# Tuning a minibinder against YoeB, mutation by mutation

A tyrosine sits at the very end of YoeB, a putative mRNA interferase from Pseudomonadota, offering a binder both an aromatic ring and a hydroxyl group. The site around it includes a second tyrosine, a patch of leucine and tryptophan, and an acidic helix. An 89-residue minibinder faces this surface with its second and third helices.

Target sequence: MNLLWTQDAWEEYLYWQKTDKRVVKKINALIKDAARSPFKGLGKPEPLKENLSGWWSRHITGEHRLVYRVQGEDGDRVLTVAQCRYHY

Starting binder: LKKLVRRFKKIVKAHRKLVKMKKPKAKKRAIASVKKNRVKLKRDVHLRRKRATDPALIAGLDQLHDAILILLLAQDQAQVAFEREQAAQ

Modelled complex:
């Protein structure tokens, strides 16, 4: 499983590295779990709707969400993180 | 909410313009400007949502957040394409 960050998500991850290591640990656990099981598991995974179909959300905290998508086949899949700060 | 939507529409117009740009220096500046404004708008939407109590306002802010995320994904692809063009020199 390859891990890809949008530039925004990478900047948000770096923000957490500087400000709150507990949030970083949660993000890491969510990414690891999503890589193993994209559609179920930690953080109450929910699919996003309409124009964001195919993207998923998991809870990091009450205020913050991990937004990600798993694409690919033949065991050569990519997990892309689009957001790891702020919620909805 | 109206001010935030107006800001978003300006950013969308700037993104549509930058996609058509051919001059590398101008395109690089436009990409950076759109990203800066989009990131700031995302933060402002989040902060406004935290203090909102009206369900209709909250729903509108959530819809705007989704639209910002869609734009983020489109701009991320445009930036990757631009960087590949520069690296091919």

All structures and binding effects described here are computed predictions, not laboratory measurements. Each mutant is built on the working design, meaning the best so far, and is compared with it. Mutations carry forward only when the mutant ranks better.

## R38K+D66S

What happens with lysine at binder position 38 and serine at 66?

Result: The mutant ranks about the same. On helix 2, Arg38 forms a salt bridge with the target's Asp8; lysine lets go, and the binder's Lys42 picks up that partner. On helix 3, Asp66 rests against the target's Leu52, whereas serine touches and hydrogen-bonds to the terminal Tyr88. The exchanges may offset each other.

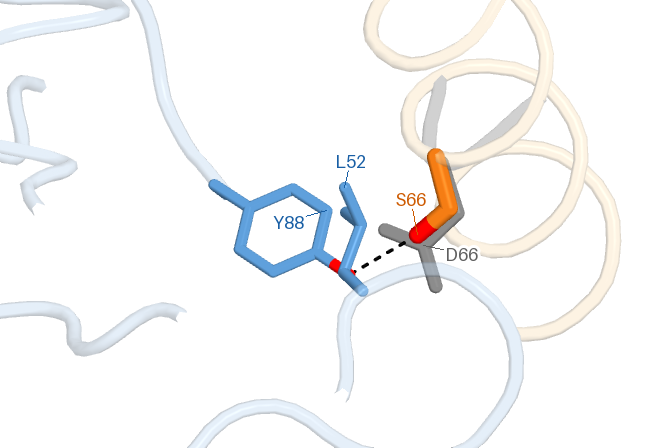
D66S beside Leu52 and Tyr88, with the old side chain gray, the new one orange and target residues blue. Dashes in these pictures mark polar contacts in a single prediction; only those that persist from model to model count as bonds in the text.

## D66S

What does the serine do alone?

Result: Again the rank holds about level. Position 66 makes the same trade of the target's Leu52 for Tyr88, while the binder's Lys42 loses touch with the target's Gln83. Either small polar residue seems acceptable here.

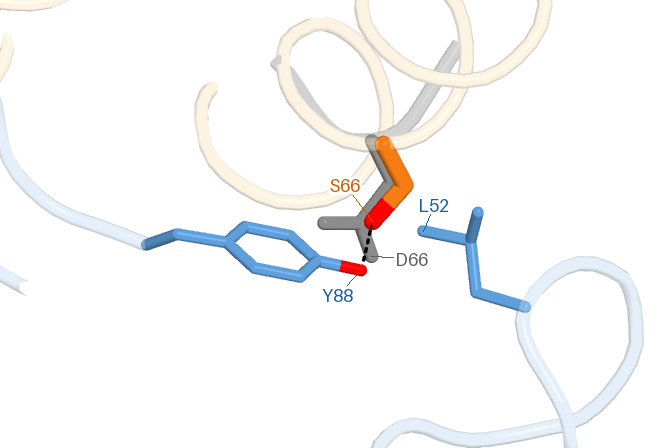
D66S with the target's Leu52 and Tyr88.

## E83K

Does reversing a charge late in helix 3 matter?

Result: The ranking is essentially unchanged. The binder's Glu83 only grazes the target's Gln7, and lysine finds no lasting partner, so this position probably lies too far out for its charge to count.

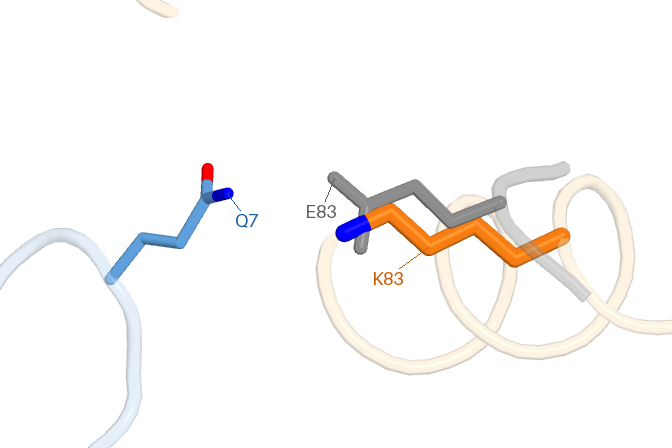
E83K near the target's Gln7.

## R38Y+D62A+L69Q

How do a tyrosine on helix 2 and an alanine and glutamine on helix 3 fare?

Result: They rank far worse, and the binder cannot be placed reliably on the target. Previously, Arg38 pairs with the target's Asp8, Leu69 leans on the target's Leu52, and Asp62 has no regular partner. Removing a charge pair and making a hydrophobic contact polar are both plausible costs, but this mutant cannot separate them.

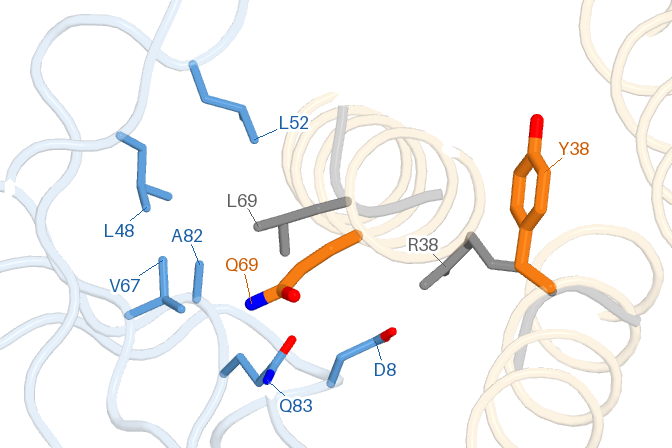
L69Q and R38Y laid onto the earlier design's pose, with target residues including Asp8, Leu52 and Val67.

## R38H+R49L+L72F

What if two arginines are replaced and a leucine becomes aromatic?

Result: This combination ranks far worse, with no trustworthy model of the complex. In the working design, Arg38 pairs with the target's Asp8, Arg49 hydrogen-bonds to its His87, and Leu72 fits against its Thr6 and Asp8. Lost positive charge or the ring's extra bulk could be responsible.

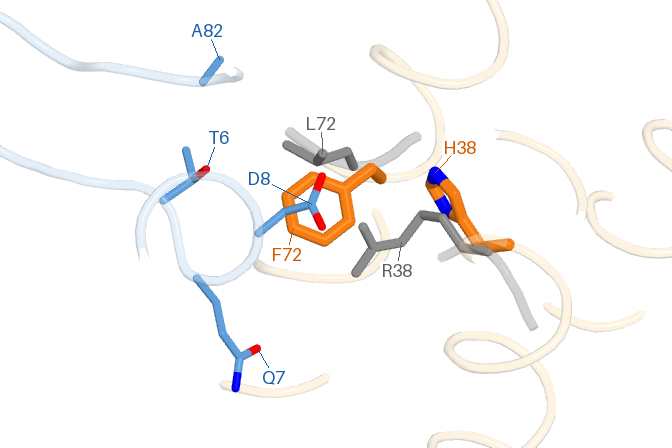
L72F and R38H with the target's Thr6, Gln7, Asp8 and Ala82.

## H46K

How does lysine compare with histidine at position 46 of helix 2?

Result: Lysine ranks far worse. The binder's His46 lies against the target's Tyr86, and the mutant has no dependable bound arrangement. Since this is the only mutation, the position clearly matters, perhaps because a compact, flat ring suits the tyrosine better than a flexible, charged chain does.

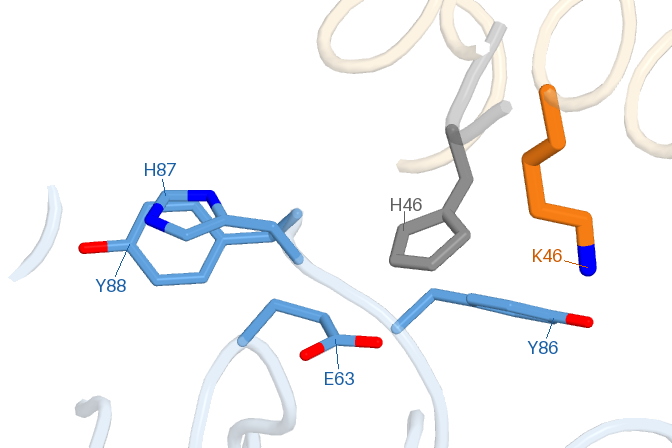
H46K with the target's Glu63, Tyr86, His87 and Tyr88.

## H46M

And methionine in the same place?

Result: It ranks worse, a smaller drop than with lysine. The binder's placement is again uncertain, so there is no telling whether Met46 reaches the target's Tyr86. Hydrophobicity alone apparently cannot replace histidine's shape and polar nitrogens.

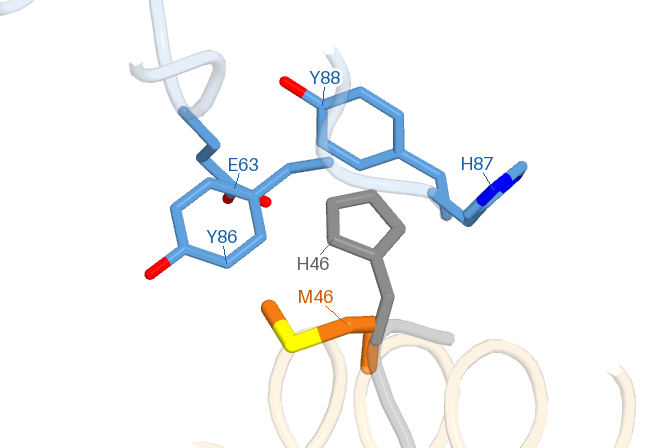
H46M with the target's Glu63, Tyr86, His87 and Tyr88.

## K35H+I70V

What comes of histidine at 35 on helix 2 and valine at 70 on helix 3?

Result: The pair ranks better and becomes the working design. Lys35 offers a hydrogen bond to the target's Gln7 and a salt bridge to Glu11. Histidine instead nestles against Gln7, Asp8 and Glu11, hydrogen-bonding to both acids. Val70 keeps isoleucine's contacts with the target's Asn51 and Leu52.

Elsewhere, the binder's Lys42 releases the target's Gln83, and the binder's Asp76 loses its bond to the Gln7 backbone. Histidine's broader fit on the acidic helix may outweigh these losses, although neither mutation is tested alone.

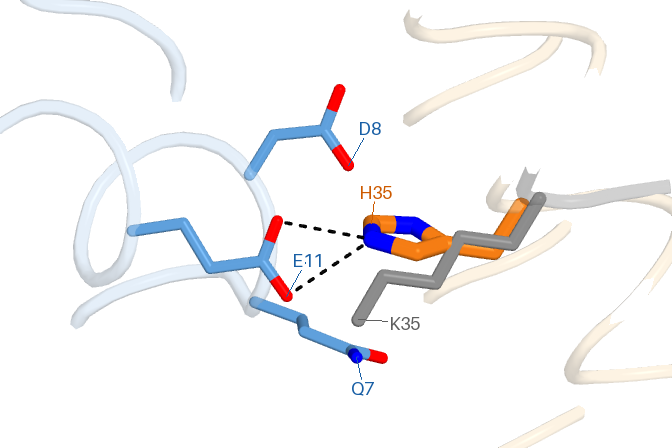
K35H with the target's Gln7, Asp8 and Glu11.

## H46L+L73F

What follows from leucine at 46 and phenylalanine at 73?

Result: The mutant ranks far worse and yields no convincing complex. In the working design, His46 touches the target's Tyr86 and His87 and hydrogen-bonds to the His87 backbone, which a leucine side chain cannot do. Leu73 meets the target's Trp55, where phenylalanine might be crowded. The earlier mutants suggest that losing His46 could be explanation enough.

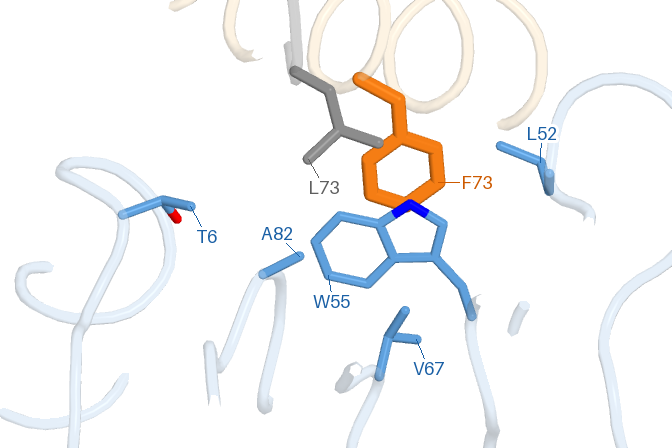
L73F among target residues including Leu52, Trp55 and Val67.

## L69Y+Q79Y

How does helix 3 respond to two tyrosines?

Result: The design ranks far worse. Tyr69 retains leucine's contacts with the target's Leu52, Val67 and Tyr88 and adds a hydrogen bond to Gln83. Tyr79 merely brushes the target's Gln7, to which glutamine hydrogen-bonds.

On helix 2, Lys42 and Arg43 come away from the target's Tyr86, and His46 loses its backbone bond. Extra bulk on one helix may be levering the other out of place.

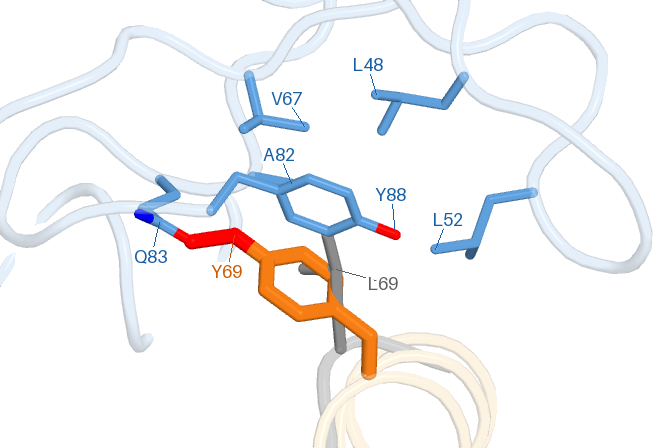
L69Y among target residues including Leu52, Val67, Gln83 and Tyr88.

## L72H

What does a polar ring do at position 72?

Result: It ranks about level with leucine. His72 still sits against the target's Thr6 and Asp8 and adds a hydrogen bond to Thr6. The binder's His46 gains a bond to the target's Glu63, but its His35 loses Asp8, and its Arg43 approaches the target's like-charged Arg85. Gains and losses appear to cancel.

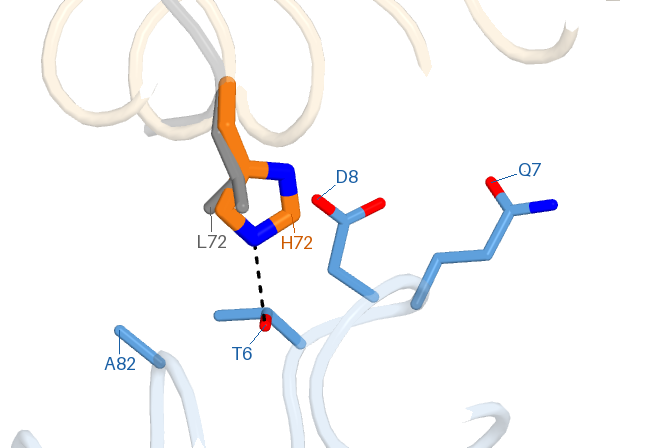
L72H with the target's Thr6, Gln7, Asp8 and Ala82.

## Q79M

What if the binder's Gln79 becomes methionine?

Result: There is no real change in rank. A hydrogen bond to the target's Gln7 gives way to packing against the same residue, seemingly an even trade.

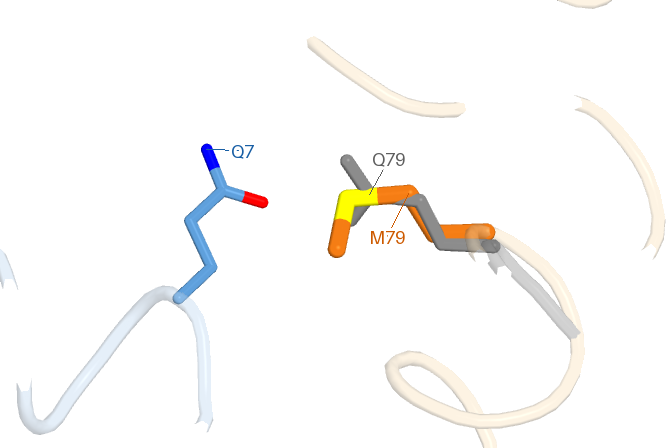
Q79M beside the target's Gln7.

## R49K+L73V

What is the effect of shortening the side chains at 49 and 73?

Result: Together they rank worse. Lys49 keeps the hydrogen bond to the target's His87 but lacks arginine's packing there, while Val73 still reaches the target's Trp55. Among other shifts, the bond to the His87 backbone passes from the binder's His46 to its His65. Smaller side chains may fit less snugly, though either mutation could be the cause.

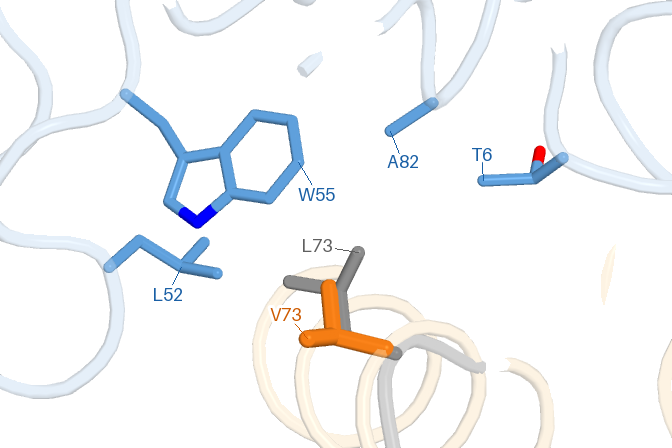
L73V with the target's Thr6, Leu52, Trp55 and Ala82.

## Q79R

What if the binder's Gln79 becomes arginine?

Result: Arginine ranks better and joins the working design. It keeps glutamine's hydrogen bond to the target's Gln7 and also lies against that residue. The binder's Lys42 and Asp76 regain their bonds to the target's Gln83 and Gln7 backbone, respectively. A long chain with a polar tip may combine what glutamine and methionine each offer, and its positive charge may suit the acidic helix.

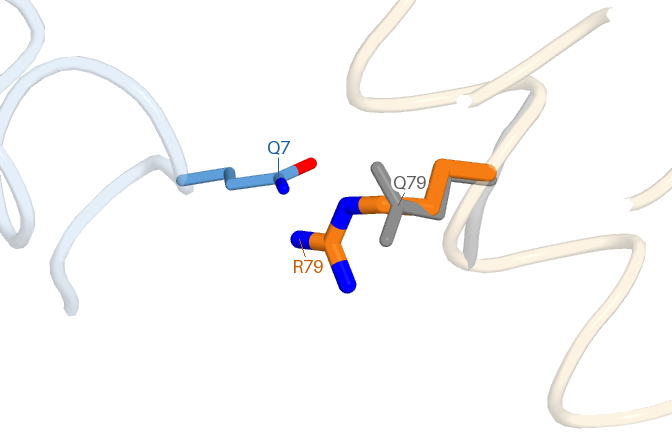
Q79R beside the target's Gln7.

## R43M+L69V+D76Y

Where do methionine at 43, valine at 69 and tyrosine at 76 leave the design?

Result: It ranks far worse. Met43 preserves contact with the target's Tyr86. Val69 touches the target's Leu52 but, unlike leucine, misses Tyr88. Tyr76 stays on the target's Thr6 without aspartate's bond to the Gln7 backbone, and the binder's Asp66 loses a bond to Tyr88. Helix 3 may be loosened at both ends of its contact surface.

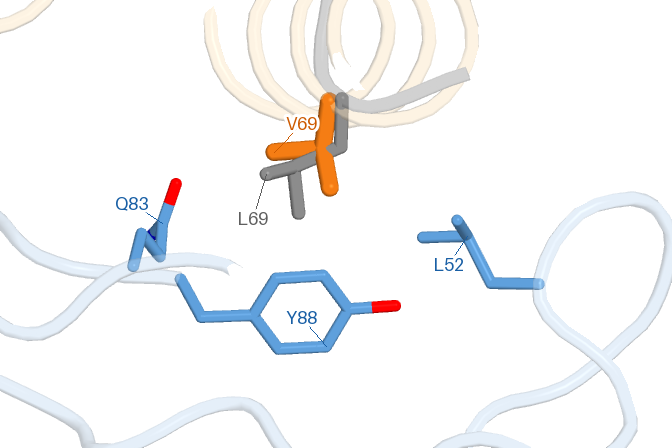
L69V with the target's Leu52, Gln83 and Tyr88.

## K42A

What happens when the binder's Lys42 is cut back to alanine?

Result: The two rank about equally. Lysine forms a salt bridge with the target's Glu12, hydrogen-bonds to Gln83 and touches Tyr86, and alanine does none of this. The contacts do not explain the tolerance, a reminder that a well-connected residue can be dispensable.

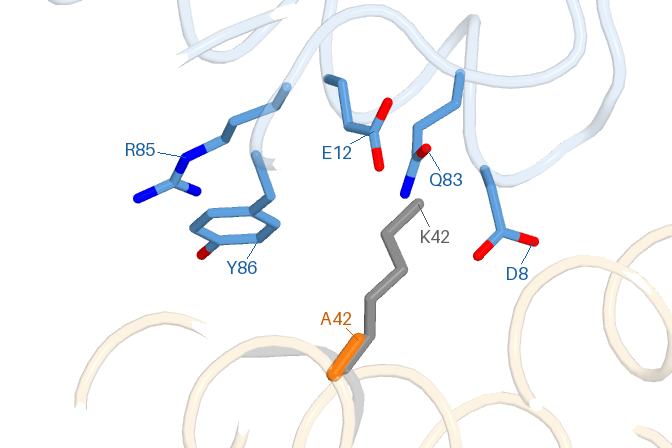
K42A with target residues including Glu12, Gln83 and Tyr86.

## R43L+L72Y+L73V

How do leucine at 43, tyrosine at 72 and valine at 73 fare together?

Result: The trio ranks far worse. Leu43 and Val73 keep their target partners, Tyr86 and Trp55. Tyr72 adds contact with the target's Ala82 and hydrogen bonds to Thr6 and the backbone of Gln7 and Asp8. However, the binder's His35 no longer packs against Asp8 and Glu11. The large ring may disturb that fit, and L73V also appears in an earlier mutant that ranks worse.

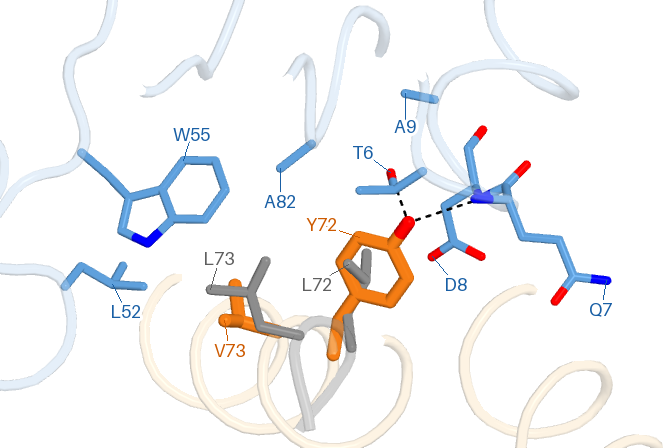
L72Y and L73V with target residues including Thr6, Asp8, Trp55 and Ala82.

## R43K+L72I+D76G

What about lysine at 43, isoleucine at 72 and glycine at 76?

Result: This set ranks far worse. Lys43 remains on the target's Tyr86, and Ile72 keeps the target's Asp8 but loses Thr6. Gly76 gives up both Thr6 and the bond to the Gln7 backbone. Glycine also tends to destabilize helices, making it a reasonable but unproven suspect.

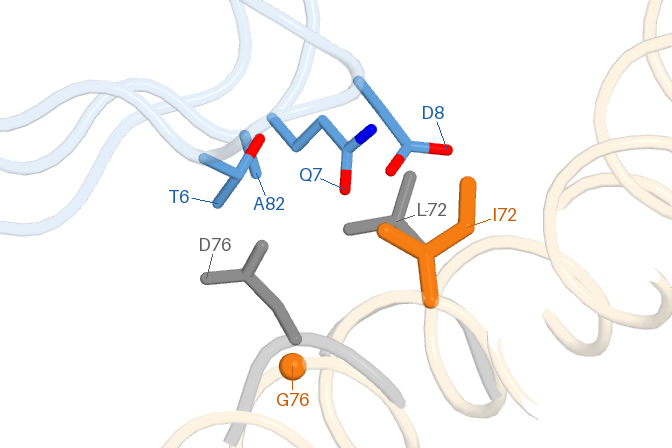
L72I and D76G with the target's Thr6, Gln7, Asp8 and Ala82.

## L47N+H65R+R84A

What do asparagine at 47, arginine at 65 and alanine at 84 do?

Result: The mutant ranks better, and all three mutations carry forward. Positions 47 and 84 have no persistent target contact before or after. Arg65 stays against the target's Tyr88 but drops histidine's hydrogen bonds to Gln83 and the His87 backbone.

The binder's Lys42 gains a salt bridge to the target's Asp8, while its Arg49 loses packing with His87 and its Arg79 loses the bond to Gln7. These contacts do not readily account for the improvement, and no single mutation can take the credit.

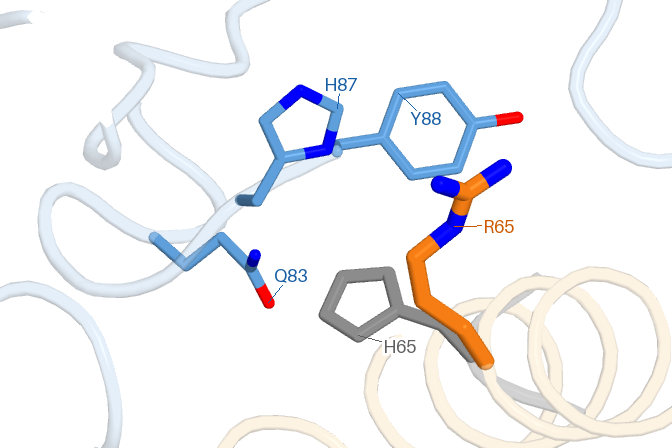
H65R with the target's Gln83, His87 and Tyr88.

## K35H+L47N+H65R+I70V+Q79R+R84A

The best design overall carries these six mutations. It ranks far better than the starting binder, and its interface is predicted with confidence.

Final binder: LKKLVRRFKKIVKAHRKLVKMKKPKAKKRAIASVHKNRVKLKRDVHNRRKRATDPALIAGLDQLRDAILVLLLAQDQARVAFEAEQAAQ

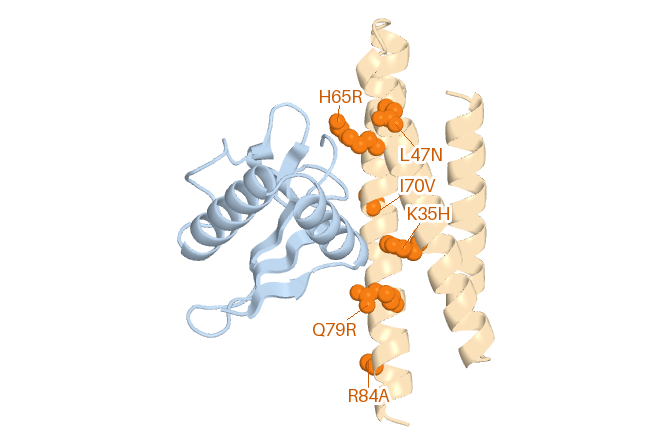
The final complex, with the target pale blue, the binder pale orange and side chains that differ from the start as orange spheres.

## What YoeB wants from a binder

On helix 2, the predictions most clearly favor histidine at 46, with its ring against the target's Tyr86 and a hydrogen bond to the His87 backbone. Every mutant replacing it ranks worse or far worse. Facing the target's acidic helix, they favor His35, introduced together with Val70, and a long, positively charged arginine at 79 beside the target's Gln7.

Along helix 3, the favored pattern is leucine at 69 and 73, covering the target's Leu52, Tyr88 and Trp55, with leucine or histidine at 72 and aspartate at 76 near the target's Thr6. Arg65 lies against the target's Tyr88. Most of this evidence comes from combined mutations, so it supports the pattern more firmly than any one residue. Binder positions 42, 66 and 83 tolerate the substitutions tried.

The predictions disfavor combinations that shorten the leucines at 69 or 73, put glutamine at 69, replace Asp76, or bring phenylalanine or tyrosine onto this face of helix 3. Extra hydrogen bonds at one position do not guarantee a better rank, so each mutation is best judged by how both helices sit on the target.